# Mutating a minibinder against undecaprenyl-phosphate 4-deoxy-4-formamido-L-arabinose transferase

The starting design was a 71-residue helical minibinder that lay across two helical stretches and neighbouring loops of its target, undecaprenyl-phosphate 4-deoxy-4-formamido-L-arabinose transferase from Verrucomicrobiota. All structures and outcomes described here were computed, and none was measured in an assay.

Target sequence: MAGLYRSHRDTSRLTRSVIVPFYNEEDCVVGVLEEIRKAQPTAEIIAVDDGSKDQTWERIGTVSGVTGLRLRENRGQSAAMYAGLQHASGEVCVLMDGDGQNDPADIDALISKLNQADIVCGYRATRKDTWSRRIASKVANAIRRIFLDDGVRDTGCSLKVFSRPCVELLVPFNGLHRYLPAIFKKAGLTIAEVPVNHRPRTQGTSKYTNWNRAIRGIYDLIGVAWLLNRKIRFPQTELRAARKQ

Starting design: MSEEERFFERMKRHTMELADVPEEEAEAFLRRMFGFEFDGGFKPADDLDDDEAEAVEQLFGFTYLLERLEQ

The binder's first two helices rested on the target between Trp131 and Ile143. Its third helix spanned that surface and a second running from Trp211 to Ile218, while Asp49, Asp50 and Asp51 paired with target arginines. Throughout, residues numbered above 100 belong to the target and the others to the binder. Each variant was built on and compared with the reference, the best design up to that point.

## p.Asp49Asn + p.Leu59Met

Asp49 formed a salt bridge with target Arg133, and Leu59 lay against Val139. The variant was predicted to bind far worse, with no reliable placement on the target. Neutralising the carboxylate may have been costly, but the methionine could equally have contributed.

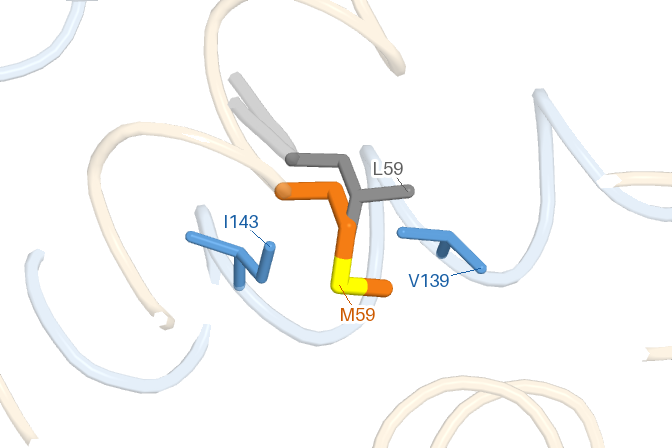
The p.Leu59Met site beside Val139 and Ile143, with the old side chain gray, the new one orange and target residues blue. Only one of the repeated predictions is pictured each time, with dashes for its possible hydrogen bonds; a bond that most other predictions lack is treated as absent in the text.

## p.Lys43Phe + p.Ala45Pro

In the binder's loop, Lys43 grazed target Trp211 and Ala45 had no lasting partner. The pair underperformed in silico. Neither replacement engaged the target, and although new contacts appeared elsewhere, proline may have restricted the loop unfavourably.

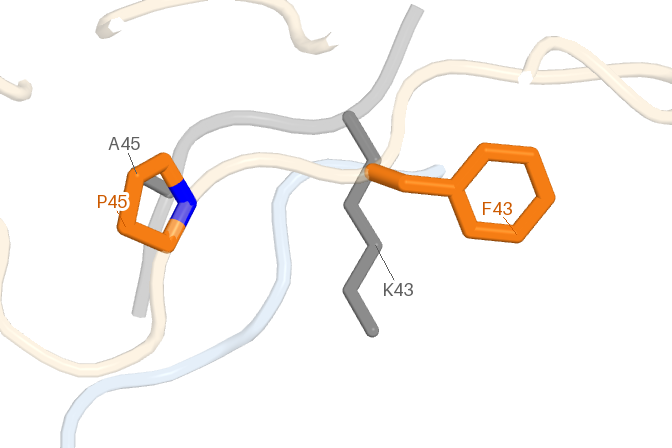
The p.Lys43Phe and p.Ala45Pro sites, with no target residue near enough to draw.

## p.Phe42Leu + p.Gln58Met

Phe42 rested on target Trp211, and Gln58 on Ile143. The modelled interface improved, and this variant became the reference. Leu42 only brushed Trp211, but Met58 reached Ala140, Ile143 and Arg144, while Pro44 and Glu57 picked up Thr209. A flexible, nonpolar side chain plausibly suited this patch better than an amide, though the mutations were not separated.

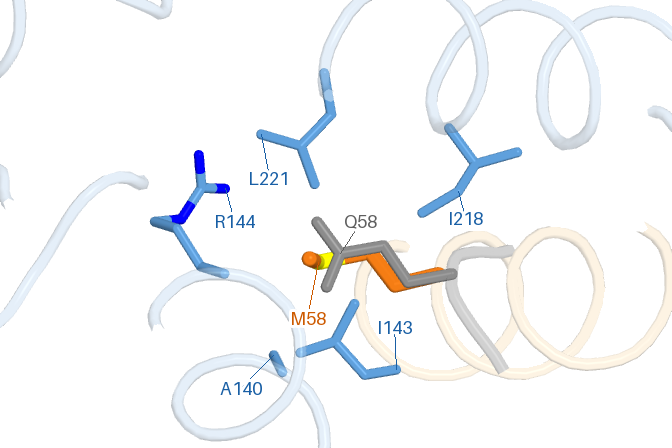
The p.Gln58Met site among target Ala140, Ile143 and Arg144.

## p.Glu57Leu + p.Phe60Met + p.Gly61Ala + p.Phe62Leu

Glu57 touched target Thr209 and Ala214 and paired with Arg213. Phe60 met Trp211, Gly61 skimmed Ala214 and Ile218, and Phe62 covered Ile143 and Ile146. The combination was predicted to be damaging. Leu57 kept only Ala214 and Leu62 only Ile143, while Met60 stayed on Trp211 and Ala61 added little. Lost charge pairing and thinner packing probably both mattered.

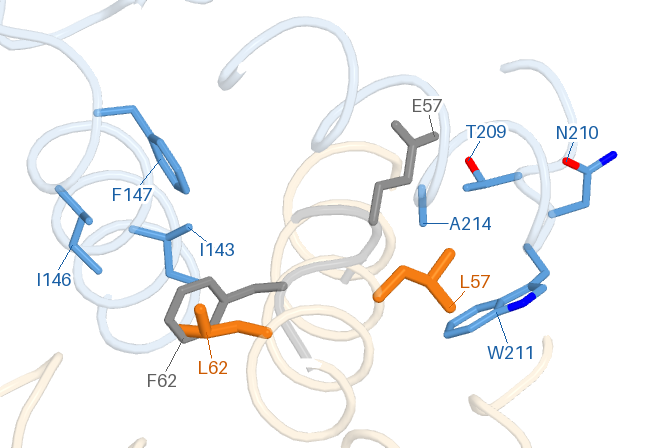
The p.Glu57Leu and p.Phe62Leu sites near target Ile143, Ile146, Thr209 and Ala214.

## p.Thr15Trp + p.Leu18Ile + p.Arg32Thr + p.Tyr64Ala

Thr15 lay at the edge of target Ile135 and Val139, and Leu18 covered Val139, Ala142 and Ile143. Arg32 leaned on Trp131, and Tyr64 on Ile215. This variant underperformed severely in silico. No dependable pose emerged, so contacts could not identify the cause.

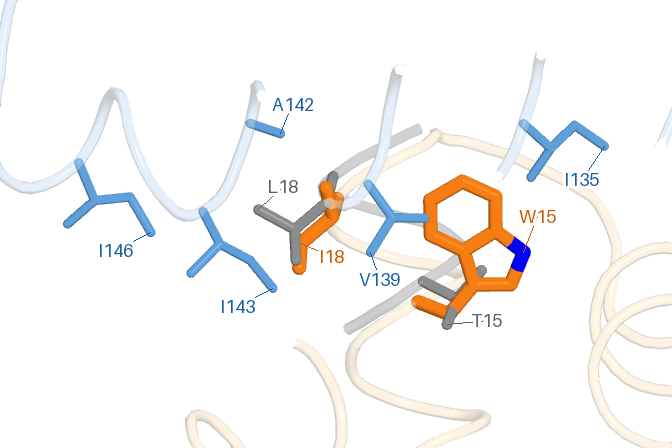
The p.Thr15Trp and p.Leu18Ile sites along target Ile135, Val139, Ala142 and Ile143.

## p.Leu18Val + p.Glu52Asn

Leu18 sat on target Val139, Ala142 and Ile143, while Glu52 hydrogen-bonded to Ser132. The mutations were predicted to be tolerated, with no clear gain, and the reference stood. Val18 lost Ile143, Asn52 lost the hydrogen bond, and Phe60 gained Ala214. The lost contacts were apparently dispensable or compensated.

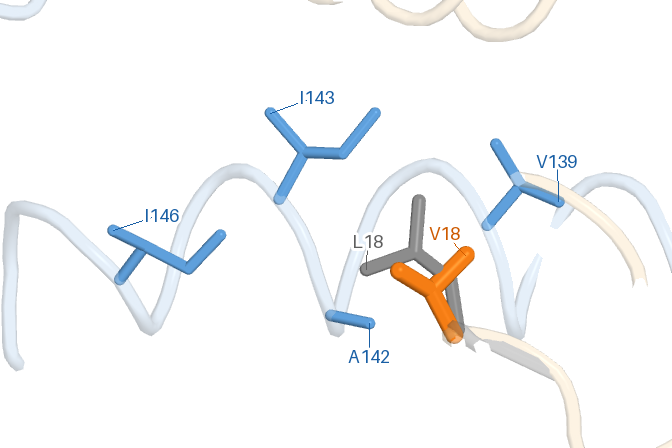
The p.Leu18Val site facing target Val139, Ala142 and Ile143.

## p.Asp49Met + p.Phe60Ala

Asp49 was paired with target Arg133, and Phe60 rested on Trp211. The modelled interface deteriorated. Met49 lay against Arg127 instead, and Ala60 still touched Trp211, now joined by Phe7 and Leu42. These contacts probably could not replace a salt bridge and an aromatic ring.

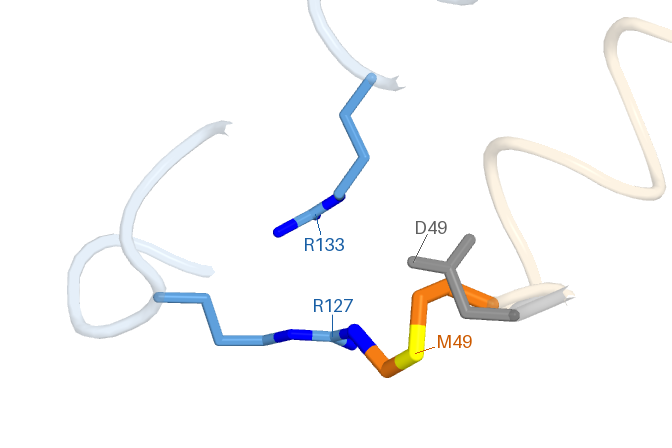
The p.Asp49Met site near target Arg127 and Arg133.

## p.Glu54Arg + p.Phe60Tyr

In the reference, Glu54 formed a salt bridge with target Arg144, and Phe60 contacted Trp211. The variant outperformed it in silico and replaced it. Arg54 gave up the bridge and merely grazed Gly156 and Arg178, whereas Tyr60 touched both Trp211 and Ala214. The extended ring seemed the likelier contributor, although it was not tested alone.

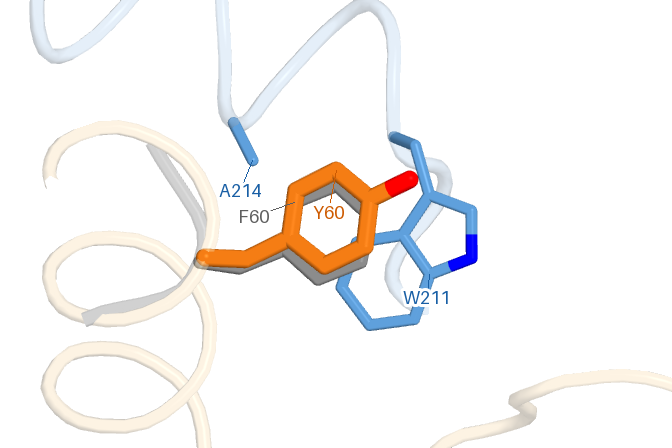
The p.Phe60Tyr site against target Trp211 and Ala214.

## p.Asp49Glu + p.Asp50Asn

These aspartates paired with target Arg133 and Arg201, respectively. The variant was predicted to bind worse. Glu49 touched Arg133 without a salt bridge, and Asn50 only brushed Gln101. Asp51 took over pairing with Arg133, but the result suggested that both reach and charge mattered here.

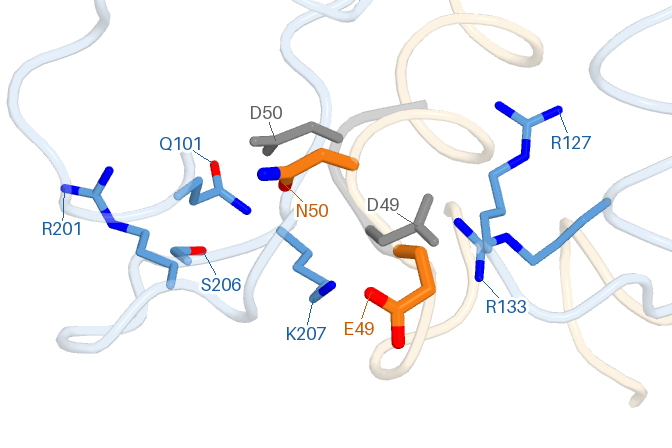
The p.Asp49Glu and p.Asp50Asn sites near target Gln101, Arg133 and Arg201.

## p.Arg32Leu + p.Asp50Met

Arg32 lay along target Trp131, and Asp50 was bridged to Arg201. Replacing both was predicted to be highly damaging, and the binder found no convincing pose. Methionine could not pair with arginine, nor could leucine offer an indole ring a positive charge, so either loss may have contributed.

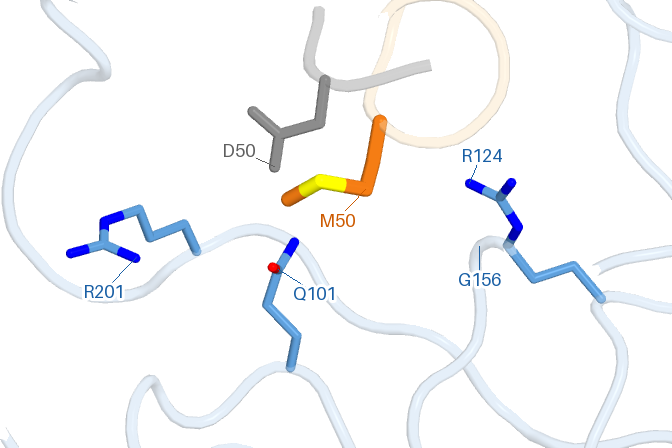
The p.Asp50Met site near target Gln101, Arg124 and Arg201.

## p.Leu18Ile + p.Leu42Ile + p.Leu48Glu + p.Val56Thr

Leu18 covered target Val139, Ala142 and Ile143, and Val56 touched Trp211. Leu42 and Leu48 made backbone hydrogen bonds to Trp211 and Ser206, respectively. The modelled interface deteriorated sharply. The binder shifted, Ile18 kept only Val139, and Ile42 and Thr56 disengaged. Glu48 bonded to His177 and Arg178, but the Asp49 and Asp50 salt bridges broke, so its new partners may have drawn the loop out of place.

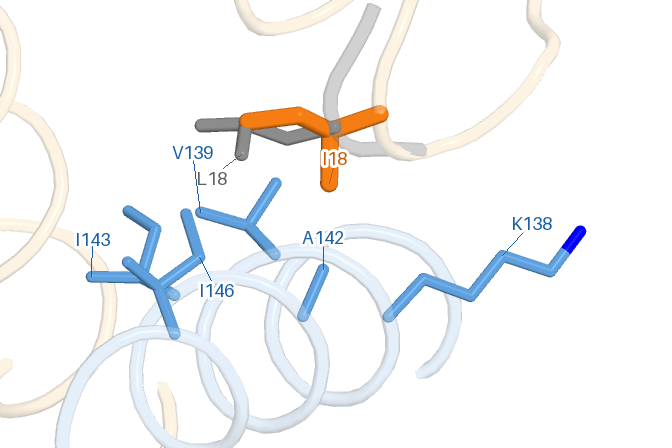
The p.Leu18Ile site beside target Val139, Ala142 and Ile143.

## p.Tyr60His + p.Phe62Val

Tyr60 contacted target Trp211 and Ala214, and Phe62 contacted Ile143 and Ile146. This variant was predicted to bind much worse. His60 lost Ala214, Val62 exchanged Ile146 for Ile218, and Leu65 moved from Ile222 to Ile218. The smaller side chains probably filled this hydrophobic surface less completely.

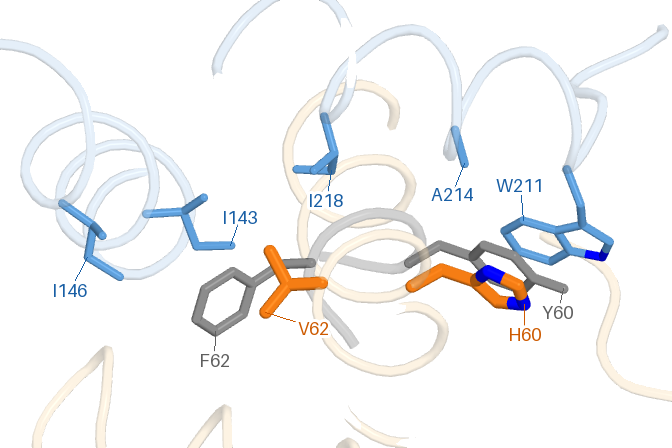
The p.Tyr60His and p.Phe62Val sites near target Ile143, Ile146, Trp211 and Ile218.

## p.Arg32Tyr + p.Glu57Trp

Arg32 rested on target Trp131, while Glu57 touched Thr209 and Ala214 and paired with Arg213. The pair underperformed by a wide margin in silico. Tyr32 added Ser132, and Trp57 spread over Tyr208, Asn210, Trp211 and Ala214. However, the salt bridge vanished, and Pro44, Val56 and Leu65 lost contacts, suggesting that the added bulk unseated its neighbours.

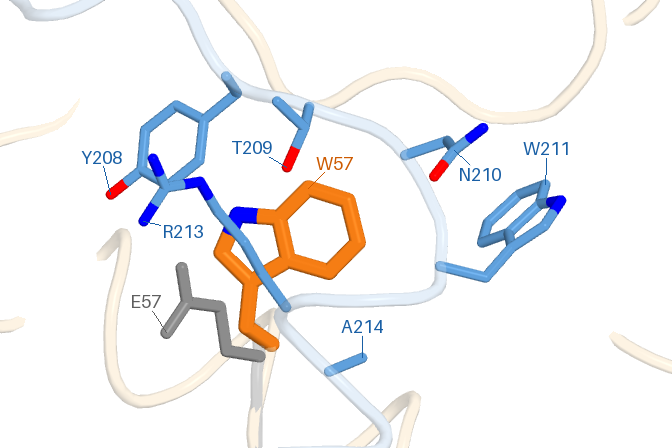
The p.Glu57Trp site near target Tyr208, Asn210, Trp211, Arg213 and Ala214.

## p.Met58Tyr + p.Leu59Trp

Met58 lay across target Ala140, Ile143 and Arg144, and Leu59 met Val139. Predicted binding was far worse. Tyr58 hydrogen-bonded to Arg144 and reached Gly217, and Trp59 added Ile143, but contacts with Thr209 and Ile222 disappeared elsewhere. Adjacent large rings may have prevented the third helix from settling.

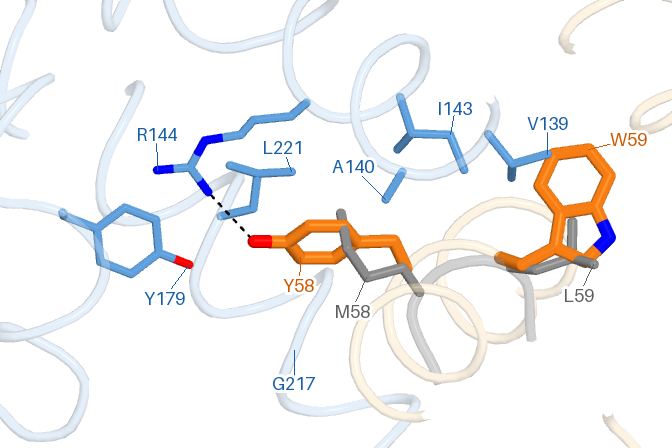
The p.Met58Tyr and p.Leu59Trp sites near target Val139, Ile143, Arg144 and Gly217.

## p.Thr15Tyr + p.Asp46Tyr

Thr15 grazed target Ile135 and Val139, and Asp46 grazed Ser206. The mutations were predicted to be severely damaging. Tyr15 pressed on Ile135 and Val139, while Tyr46 found no stable partner. Ala19, Ala28 and Phe29 each lost a contact, as though the ring at position 15 had wedged the first two helices away.

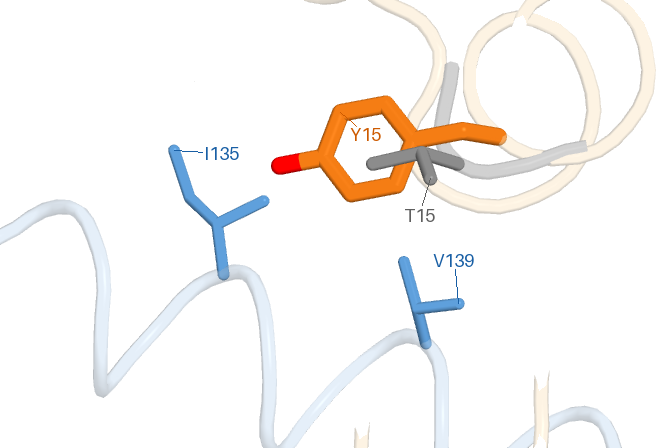
The p.Thr15Tyr site against target Ile135 and Val139.

## p.Ala53Arg + p.Arg54Glu + p.Val56Leu + p.Leu65Tyr

Ala53 skimmed target Thr209, and Arg54 skimmed Gly156 and Arg178. Val56 touched Trp211, and Leu65 touched Ile222. The combination was predicted to be advantageous and became the reference. Arg53 lay along Lys207, Tyr208 and Thr209, hydrogen-bonding to the Lys207 backbone, and Tyr65 covered Ile218, Tyr219 and Ile222. Leu56 retained Trp211, while the restored Glu54 only brushed Thr155. Glu57, Tyr60 and Phe62 also gained contacts, so a more closely seated third helix was the likely explanation, with no single mutation established as its cause.

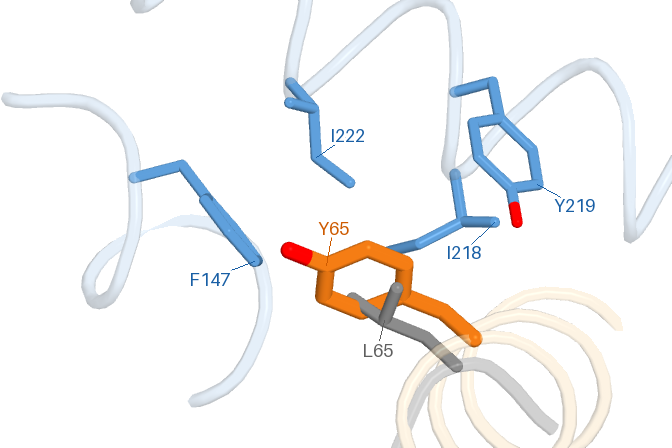
The p.Leu65Tyr site among target Ile218, Tyr219 and Ile222.

## The resulting design

That variant was the best overall, with a confidently modelled interface and far better predicted binding than the start. It carried p.Phe42Leu + p.Ala53Arg + p.Val56Leu + p.Gln58Met + p.Phe60Tyr + p.Leu65Tyr.

Final design: MSEEERFFERMKRHTMELADVPEEEAEAFLRRMFGFEFDGGLKPADDLDDDEREALEMLYGFTYYLERLEQ

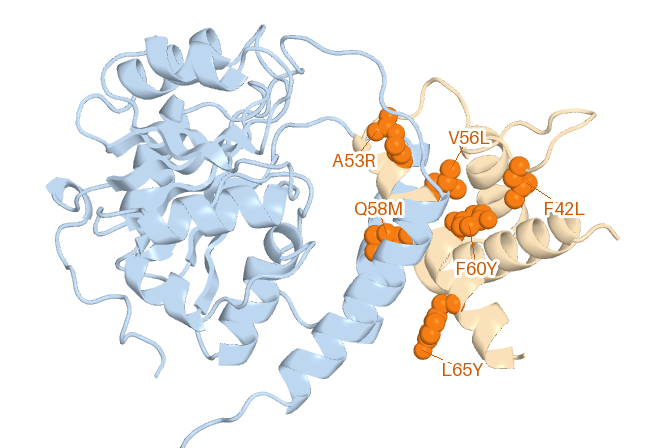
The whole final complex, with the target pale blue, the binder pale orange and side chains differing from the start as orange spheres.

## What the target wanted from a binder

The predictions favoured a third helix bridging both hydrophobic surfaces: leucine at 56 against Trp211, methionine at 58 against Ala140 and Ile143, and leucine at 59 against Val139. They favoured large aromatics at 60, 62, 64 and 65, covering Trp211, Ile143, Ile146 and the stretch from Ile215 to Ile222. On the first two helices, Leu18 or Val18 served over Val139, with Phe29 on Ile135 and Arg32 on Trp131.

Around this core, they favoured aspartates at 49 to 51 facing Arg133, Arg201, Arg124 and Arg127, glutamate at 57 for Arg213, and arginine at 53 along the Lys207 loop.

They disfavoured altering Asp49, Asp50 or Glu57, shrinking the rings at 60 and 62, and placing bulky aromatics at 15, 57, 58 or 59, where local gains accompanied losses elsewhere. Because mutations always came in groups, each preference remained an inference.